Q: The target is protein BOLA2 from Mesangiospermae: MGVTKEQVESSLTSKLKPSHLEVTDTSGGCGASFVVEIVSEQFEGKRLLERHRLVNAALEEEMKEIHALSIKKAITPEQWKQQQESVEPKSEA

The starting antibody Fv, numbered sequentially along its heavy (H:) and light (L:) chains, is: VH: QVQLVQSGGGVVQPGRSLKLSCLASGYDIEFYFHNWVKQRPGRGLEWIGRIHMGLPIEHYNQDFKDRFTISRDKSKNTLYLQMNSLRPEDTAVYYCARQELLRLEDWGQGTLVTVSS VL: DIQMTQSPSTLSASVGDRVTITCKASENINYSLSWYQQKPGKAPKLLIYGASTLQTGVPSRFSGSGSGTDFTLTISSLQPDDFATYYCGQLLSSPSTFGQGTKVEVK

In silico complex, binder last:
């Protein structure tokens, strides 16, 4: 029907080189809708809107077949580390 | 607050063209698909197609693809439905709707198009 | 194309009645079904998505169930505000498709 979770993971990995990546197929395995959490150094110095644009651009080919994409998290490795080790102040990137 | 404000409808003669507008506000529109849905008087909902506001991607119902074109102007936060070679059967209310995942979460108020000879 | 078939087409009911509407998909759509409510002269309004998740602000008397091809919308105790037309719809496959609608009328 659509693309596989592995195809989405592969494109994000190759283009954004994440240190952490979680892709969830929200269409019950049909490959039509995905939620993404991604941690990448390439987000350093970028505002949230620009980070989301990078993720969308990395998945442009996949978006021809999938019908929905939601970016739940797009943060830097430093932000990720802070979340893992302590109560993190609210991020306003 | 998510808002979809529609305009551009009216009464037209068969064979003419009409362009409907849907102005989006209250969210970052470039990350969403937006859909056009047709409803003939007293009838159900019929999907026309969708457009992604940030990527060059459209999906069409093949029944409409020959005469209807969906487009967008990202700088104006607006999507459009171009309807060509209009027929009496195109008389309907046309809705735009924002897609969240696999649902049509927010709907515009609808635009009436009347095609009458 | 995935055809969505609702039944009944029209349903007469009184305030307080339990109302059940069914929607059958011609192919497996897992849980990717939404229900919409439409009142005359108004745009459709999302009620339920993912087959069973209530949209924010929707009264708890509405519930949805089902998966695969068979889905049900239930109104546990019909209120005056619930007389409307209900549509099921799927965006899983292109073209996206809707059921023909079920009009819930005053008995």
């Amino acid at each position: 029907m659509g693309v596989t979770k592995e195809q989405v993971e592969s494109s994000l990995t190759s283009k954004l080189k994440p240190s952490h990546l979680e892709v969830t197929d929200t269409s019950g395995g049909c490959g039509a809708s995905f939620v993404v959490e991604i941690v990448s150094e390439q987000f350093e110095g970028k505002r949230l809107l620009e980070r989301h644009r990078l993720v969308n651009a990395a998945l442009e080919e996949e978006m021809k077949e999938i019908h929905a994409l939601s970016i739940k998290k797009a943060i830097t490795p430093e932000q990720w580390k802070q979340q893992q080790e302590s109560v993190e102040p609210k991020s306003e990137a | 607050q998510v808002q979809l404000v529609q305009s551009g409808g009216g009464v037209v003669q068969p064979g003419r063209s009409l362009k409907l507008s849907c102005l989006a506000s209250g969210y970052d529109i470039e990350f969403y698909f937006h859909n056009w849905v047709k409803q003939r008087p007293g009838r159900g909902l019929e999907w026309i197609g969708r457009i992604h506001m940030g990527l060059p991607i459209e999906h069409y119902n093949q029944d409409f693809k020959d005469r209807f074109t969906i487009s967008r102007d990202k700088s104006k936060n607006t999507l459009y439905l171009q309807m060509n070679s209009l027929r009496p059967e195109d008389t309907a209310v046309y809705y735009c709707a924002r897609q969240e995942l696999l649902r049509l979460e927010d709907w515009g108020q609808g635009t009436l198009v009347t095609v009458s000879s | 194309d995935i055809q969505m078939t609702q039944s009944p087409s029209t349903l007469s009911a009184s305030v307080g009645d339990r109302v059940t509407i069914t929607c059958k998909a011609s192919e497996n759509i897992n849980y990717s079904l939404s229900w919409y409510q439409q009142k005359p002269g108004k745009a459709p309004k999302l009620l339920i998505y993912g087959a069973s998740t209530l949209q924010t602000g929707v009264p708890s008397r509405f519930s949805g169930s089902g998966s695969g091809t068979d889905f049900t919308l239930t109104i546990s105790s019909l209120q005056p505000d619930d007389f409307a037309t209900y549509y099921c719809g799927q965006l899983l496959s292109s073209p996206s498709t809707f059921g023909q609608g079920t009009k819930v009328e005053v008995k």

A: All structures and binding effects here are model predictions, with nothing measured in an assay.

Q: What do H:L102V in CDR-H3 and L:S94Y in CDR-L3 do together?

A: The pair is predicted to be deleterious. Neither this variant nor the starting design is placed reliably on the target, so contacts cannot explain the loss. The starting design remains the parent.

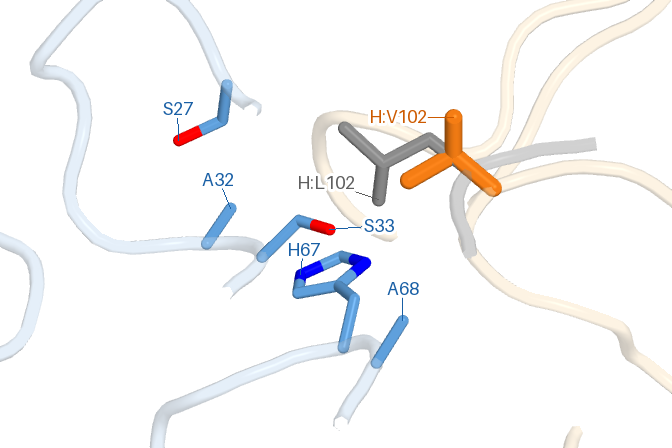
H:L102V near target S27, A32, S33, H67 and A68, with the old side chain gray, the new one orange and target residues blue. Each close-up shows one of several predicted models, with close polar atoms joined by dashes; the text follows the consensus of the predictions, so the two can differ.

Q: And H:L102F with L:S94M, at the same positions?

A: This combination is predicted to be damaging and is dropped. The binding mode is still uncertain, leaving no structural explanation.

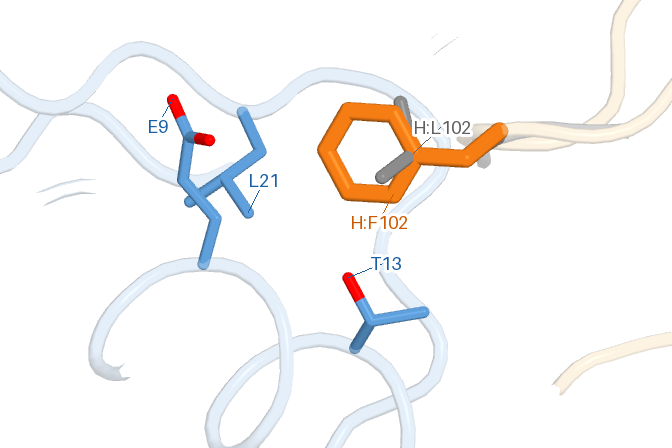
H:L102F near target E9, T13 and L21, with the old binder overlaid on the new pose.

Q: What about H:H52Y in CDR-H2 with L:Y31N in CDR-L1?

A: The variant is predicted to be strongly beneficial and becomes the parent. A well-defined pose emerges, in which H:Y52 hydrogen-bonds to target N56 and rests against both N56 and M63. Tyrosine plausibly suits this helical surface by offering a hydroxyl to the amide and a ring to the methionine. L:N31 makes no lasting contact, but the substitutions arrive together, so neither can take sole credit.

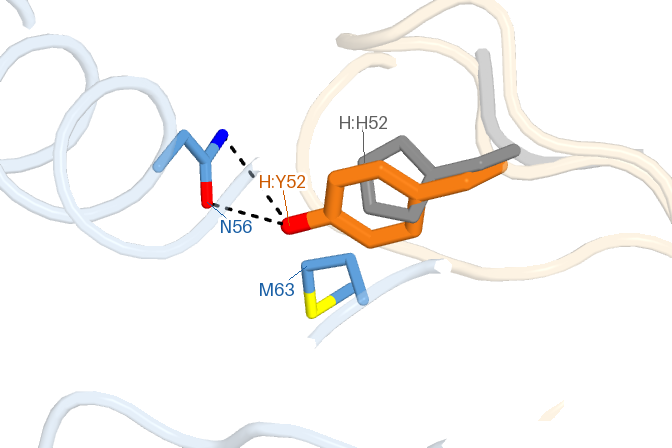
H:H52Y beside target N56 and M63.

Q: How does H:E30D in CDR-H1 fare with L:L92T in CDR-L3?

A: They are predicted to be severely damaging, so the parent stays. H:D30 keeps the salt bridge to target R53 but loses the glutamate's packing against it. L:T92 retains a backbone hydrogen bond to target H67 while giving up the leucine's contacts with S27 and C30. Elsewhere, H:F31 leaves R53 and H:L55 leaves E60. The shorter side chains may loosen the fit, though their shares cannot be separated.

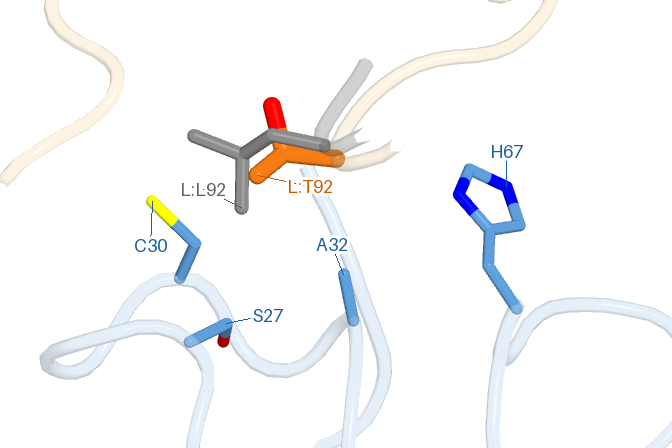
L:L92T with target S27, C30, A32 and H67.

Q: What happens with L:S32Q in CDR-L1?

A: It is predicted to be neutral. The serine only grazes target S27, whereas glutamine lies against it and hydrogen-bonds to the backbone of T26. Burying a flexible polar group may cost about what the bond returns. The parent keeps serine.

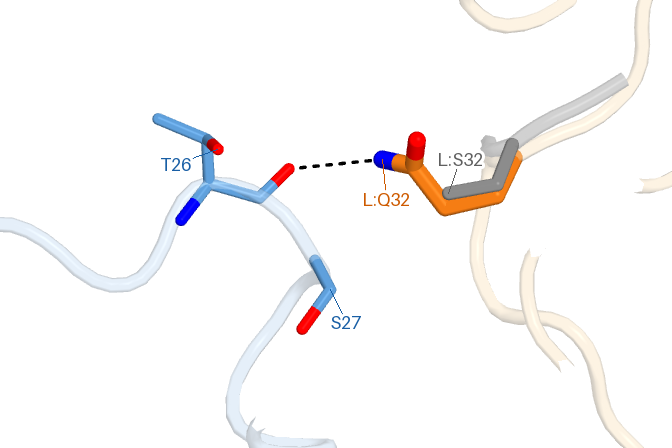
L:S32Q beside target T26 and S27.

Q: And H:L101G in CDR-H3?

A: This substitution is predicted to be advantageous and is carried forward. The leucine brushes target T26, S33, V35, H67, A68 and S70 without settling against any of them, and glycine only skims A68. Removing poorly seated bulk, or freeing the backbone, may let the loop sit more comfortably.

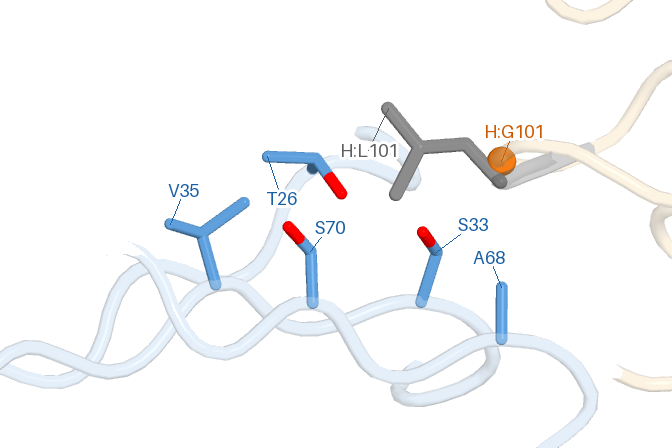
H:L101G with target T26, S33, V35, A68 and S70.

Q: What does H:L55I do in CDR-H2?

A: It is predicted to be deleterious, and leucine stays. H:L55 lies across target N56, E60 and M63. Isoleucine holds E60 and M63 but loses N56, and H:F31 comes away from R53. Branching nearer the backbone probably fits this helical surface less well.

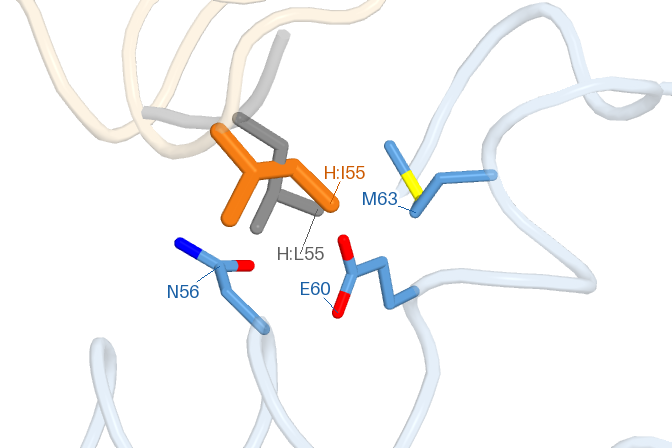
H:L55I with target N56, E60 and M63.

Q: What of H:I57V in CDR-H2 together with H:Q99E in CDR-H3?

A: The pair is predicted to be highly damaging and is discarded. Valine keeps the isoleucine's contact with target M63 but no longer reaches K64. H:Q99 hydrogen-bonds to the backbone of target H67, which glutamate only grazes, perhaps because it lacks the amide's donor group. New contacts from H:F33 to I66 and H:L102 to A32 do not compensate. Either substitution could be responsible.

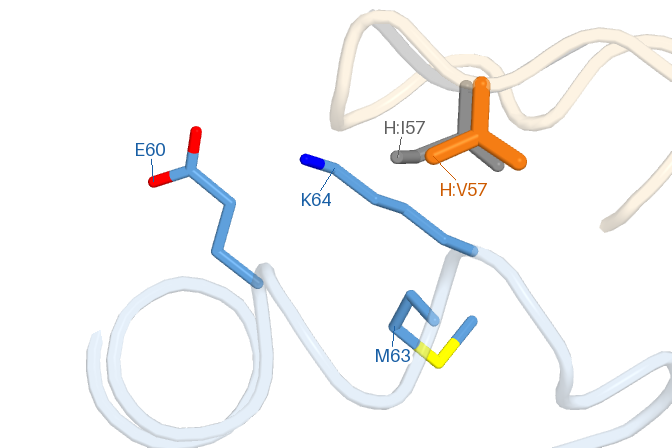
H:I57V with target E60, M63 and K64.

Q: How about H:I29V in CDR-H1?

A: It is predicted to be tolerated, with essentially no change. Neither side chain engages the target consistently, so losing a methyl group probably matters little. The parent is unchanged.

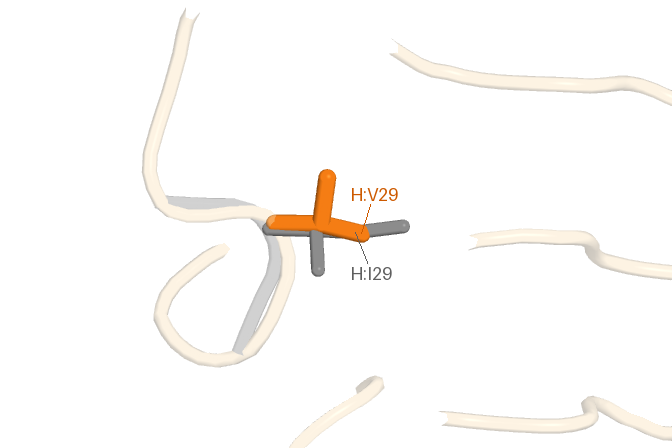
H:I29V, with no target residue near enough to draw.

Q: What comes of H:H59Y in CDR-H2 with L:L92I in CDR-L3?

A: Together they are predicted to be strongly deleterious. The histidine hydrogen-bonds to the backbone of target K64, while tyrosine bonds to the backbone at M63, K64, E65 and I66 and leans on H67. L:I92 keeps the leucine's contact with C30 and backbone bond to H67, and adds S27. These richer contacts do not explain the loss, and neither substitution is kept.

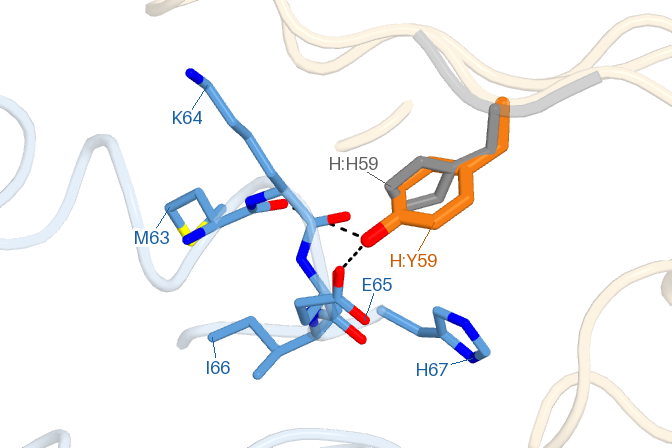
H:H59Y with target M63, K64, E65, I66 and H67.

Q: And L:S93Y in CDR-L3?

A: The effect is predicted to be neutral, so serine stays. It makes glancing contact with target H67, and tyrosine only adds an equally light touch on C30. The ring seems to find nowhere to settle.

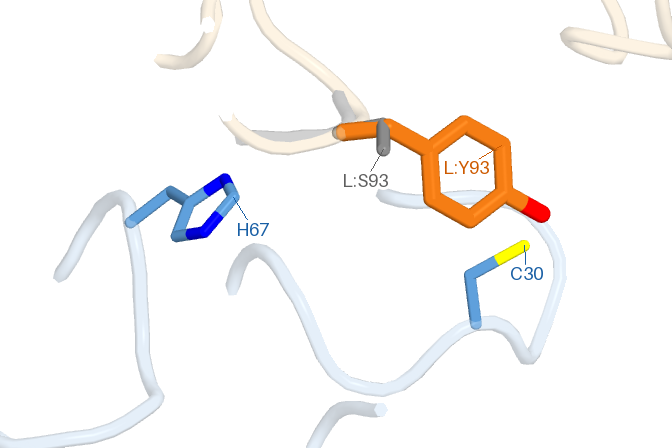
L:S93Y near target C30 and H67.

Q: What does H:D28F do in CDR-H1?

A: It is predicted to be beneficial, and this variant becomes the parent. The aspartate sits against target L49, whereas phenylalanine covers both L48 and L49. H:E30 also gains L49, and H:F31 gains L48 while leaving R53. An aromatic ring is likely a better partner for these helical leucines than a carboxylate, which is costly to bury.

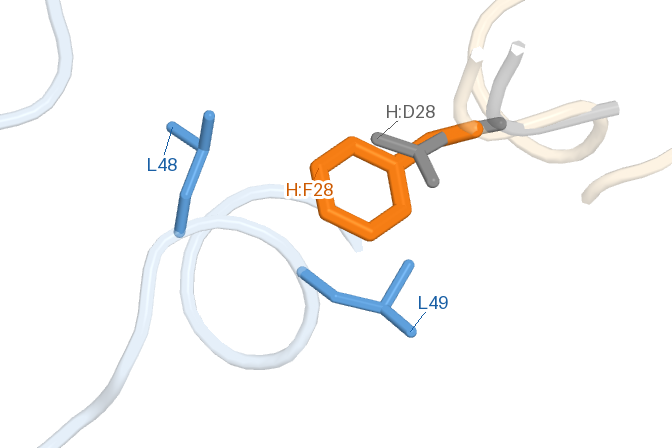
H:D28F beside target L48 and L49.

Q: What about H:Y52N in CDR-H2?

A: Asparagine is predicted to be damaging here. The tyrosine's hydrogen bond to target N56 and its packing with N56 and M63 give way to a faint touch on M63, and H:F33 loses A68. The small amide probably cannot span the gap, so tyrosine is retained.

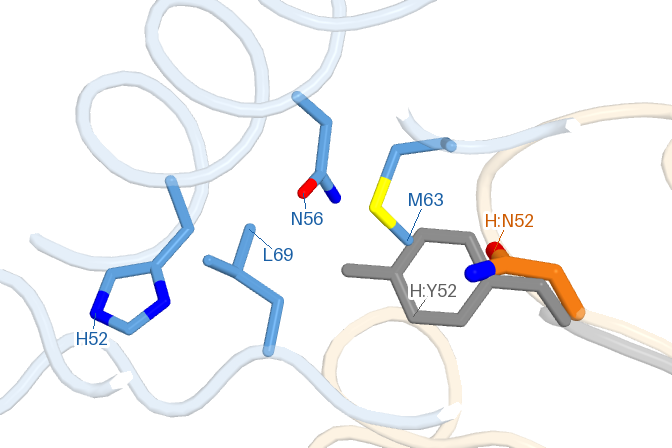
H:Y52N with target H52, N56, M63 and L69.

Q: And H:F31Y in CDR-H1 combined with H:Y52Q?

A: This variant is predicted to be deleterious and is set aside. H:F31 contacts target L48, L49 and H52, but tyrosine there loses L48. H:Q52 only brushes N56 and M63, without the hydrogen bond. H:F28 also loses L48 and H:F33 loses A68, while H:P56 gains E60. The result fits a need for tyrosine at H:52, although the added hydroxyl at H:31 may contribute.

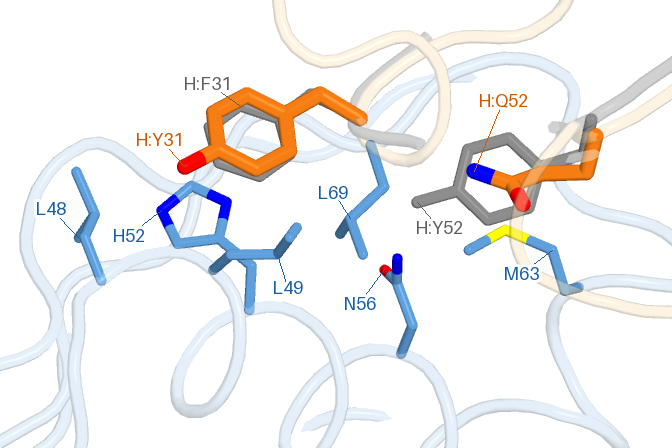
H:F31Y and H:Y52Q with target L48, L49, H52, N56, M63 and L69.

Q: How does H:L55F fare in CDR-H2?

A: It is predicted to be severely damaging, so leucine remains. The ring keeps target N56 and E60 but loses M63. CDR-H1 also rearranges: H:F28 and H:F31 leave L48, and H:E30 leaves L49. H:E30 and H:F31 instead lie against R53, with H:F31 reaching N56 too. The extra bulk may push that loop off the leucine patch.

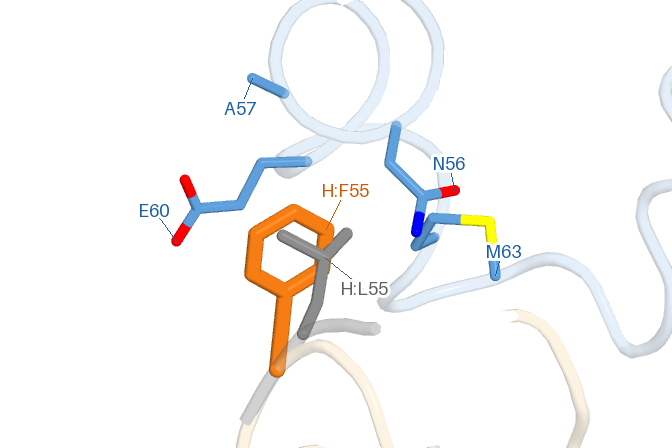
H:L55F with target N56, A57, E60 and M63.

Q: What happens with H:G54H in CDR-H2?

A: Histidine is predicted to be strongly deleterious and is not adopted. Glycine hardly meets target N56, whereas the new ring presses against R53 and N56, and H:F31 gains R53. However, H:F28 loses L48 and L49, and H:E30 loses L49. The side chain may act as a wedge, trading hydrophobic burial for less useful contacts.

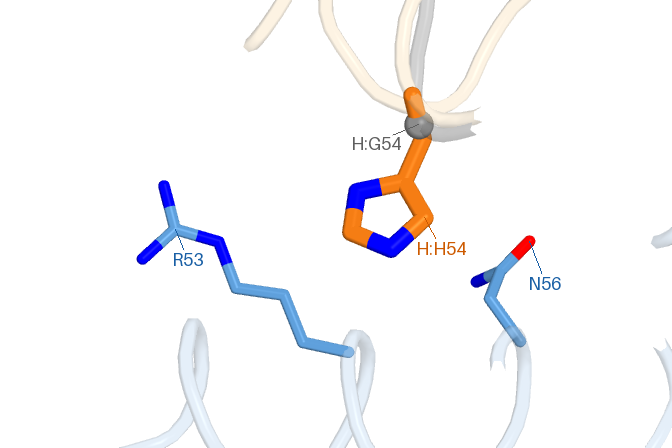
H:G54H beside target R53 and N56.

Q: And H:E30D on its own, in CDR-H1?

A: It is predicted to be highly damaging, and glutamate stays. Both residues contact target L49 and form a salt bridge with R53, so the contacts do not explain the loss. Aspartate's shorter reach may strain the geometry. This substitution could also account for much of the earlier loss alongside L:L92T, though the parent differed then.

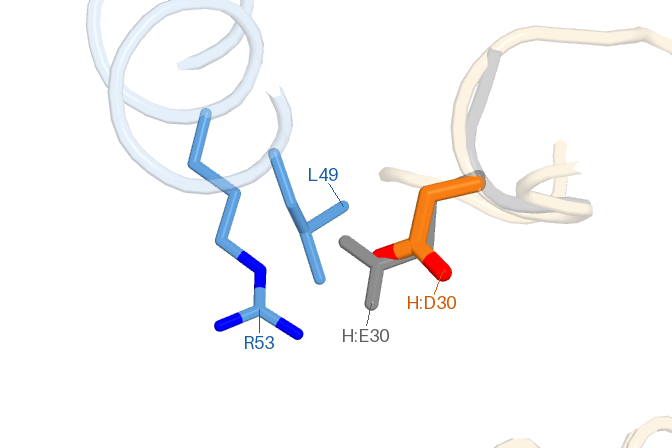
H:E30D beside target L49 and R53.

Q: Which design is best overall?

A: The parent carrying H:D28F, H:H52Y, H:L101G and L:Y31N has a confidently modelled interface and is predicted to be far better than the starting design. Its sequence is: VH: QVQLVQSGGGVVQPGRSLKLSCLASGYFIEFYFHNWVKQRPGRGLEWIGRIYMGLPIEHYNQDFKDRFTISRDKSKNTLYLQMNSLRPEDTAVYYCARQEGLRLEDWGQGTLVTVSS VL: DIQMTQSPSTLSASVGDRVTITCKASENINNSLSWYQQKPGKAPKLLIYGASTLQTGVPSRFSGSGSGTDFTLTISSLQPDDFATYYCGQLLSSPSTFGQGTKVEVK

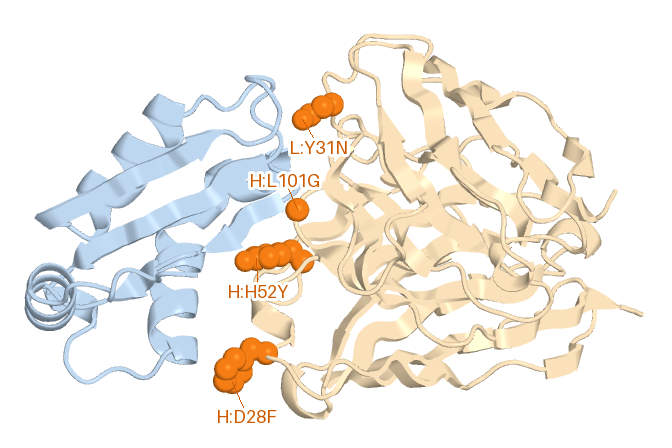
The whole final complex, with the target pale blue, the binder pale orange and side chains that differ from the start as orange spheres.

Q: What does this target want from a binder?

A: The predictions favor hydrophobic cover for the target's helices, supported by well-placed polar bonds. Phenylalanines at H:28 and H:31 cover L48 and L49, while glutamate at H:30 pairs with R53. Tyrosine at H:52 and leucine at H:55 fit against N56 and M63, with H:F33 and H:I57 also meeting M63.

Along the target's loops, H:H59 hydrogen-bonds to the backbone of K64, L:N30 to that of S27, and H:Q99 to that of H67. The backbones of L:L91 and L:L92 also bond to H67, and H:L102 rests on S33. These positions were changed only in pairs or not at all, so their individual preferences are less certain.

Glycine is favored over histidine at H:54 and over leucine at H:101. The predictions argue against shortening H:E30, putting a small amide at H:52, or swapping H:L55 for isoleucine or phenylalanine. Extra contacts alone bring no expected gain, and those that come at the expense of L48 and L49 are best avoided.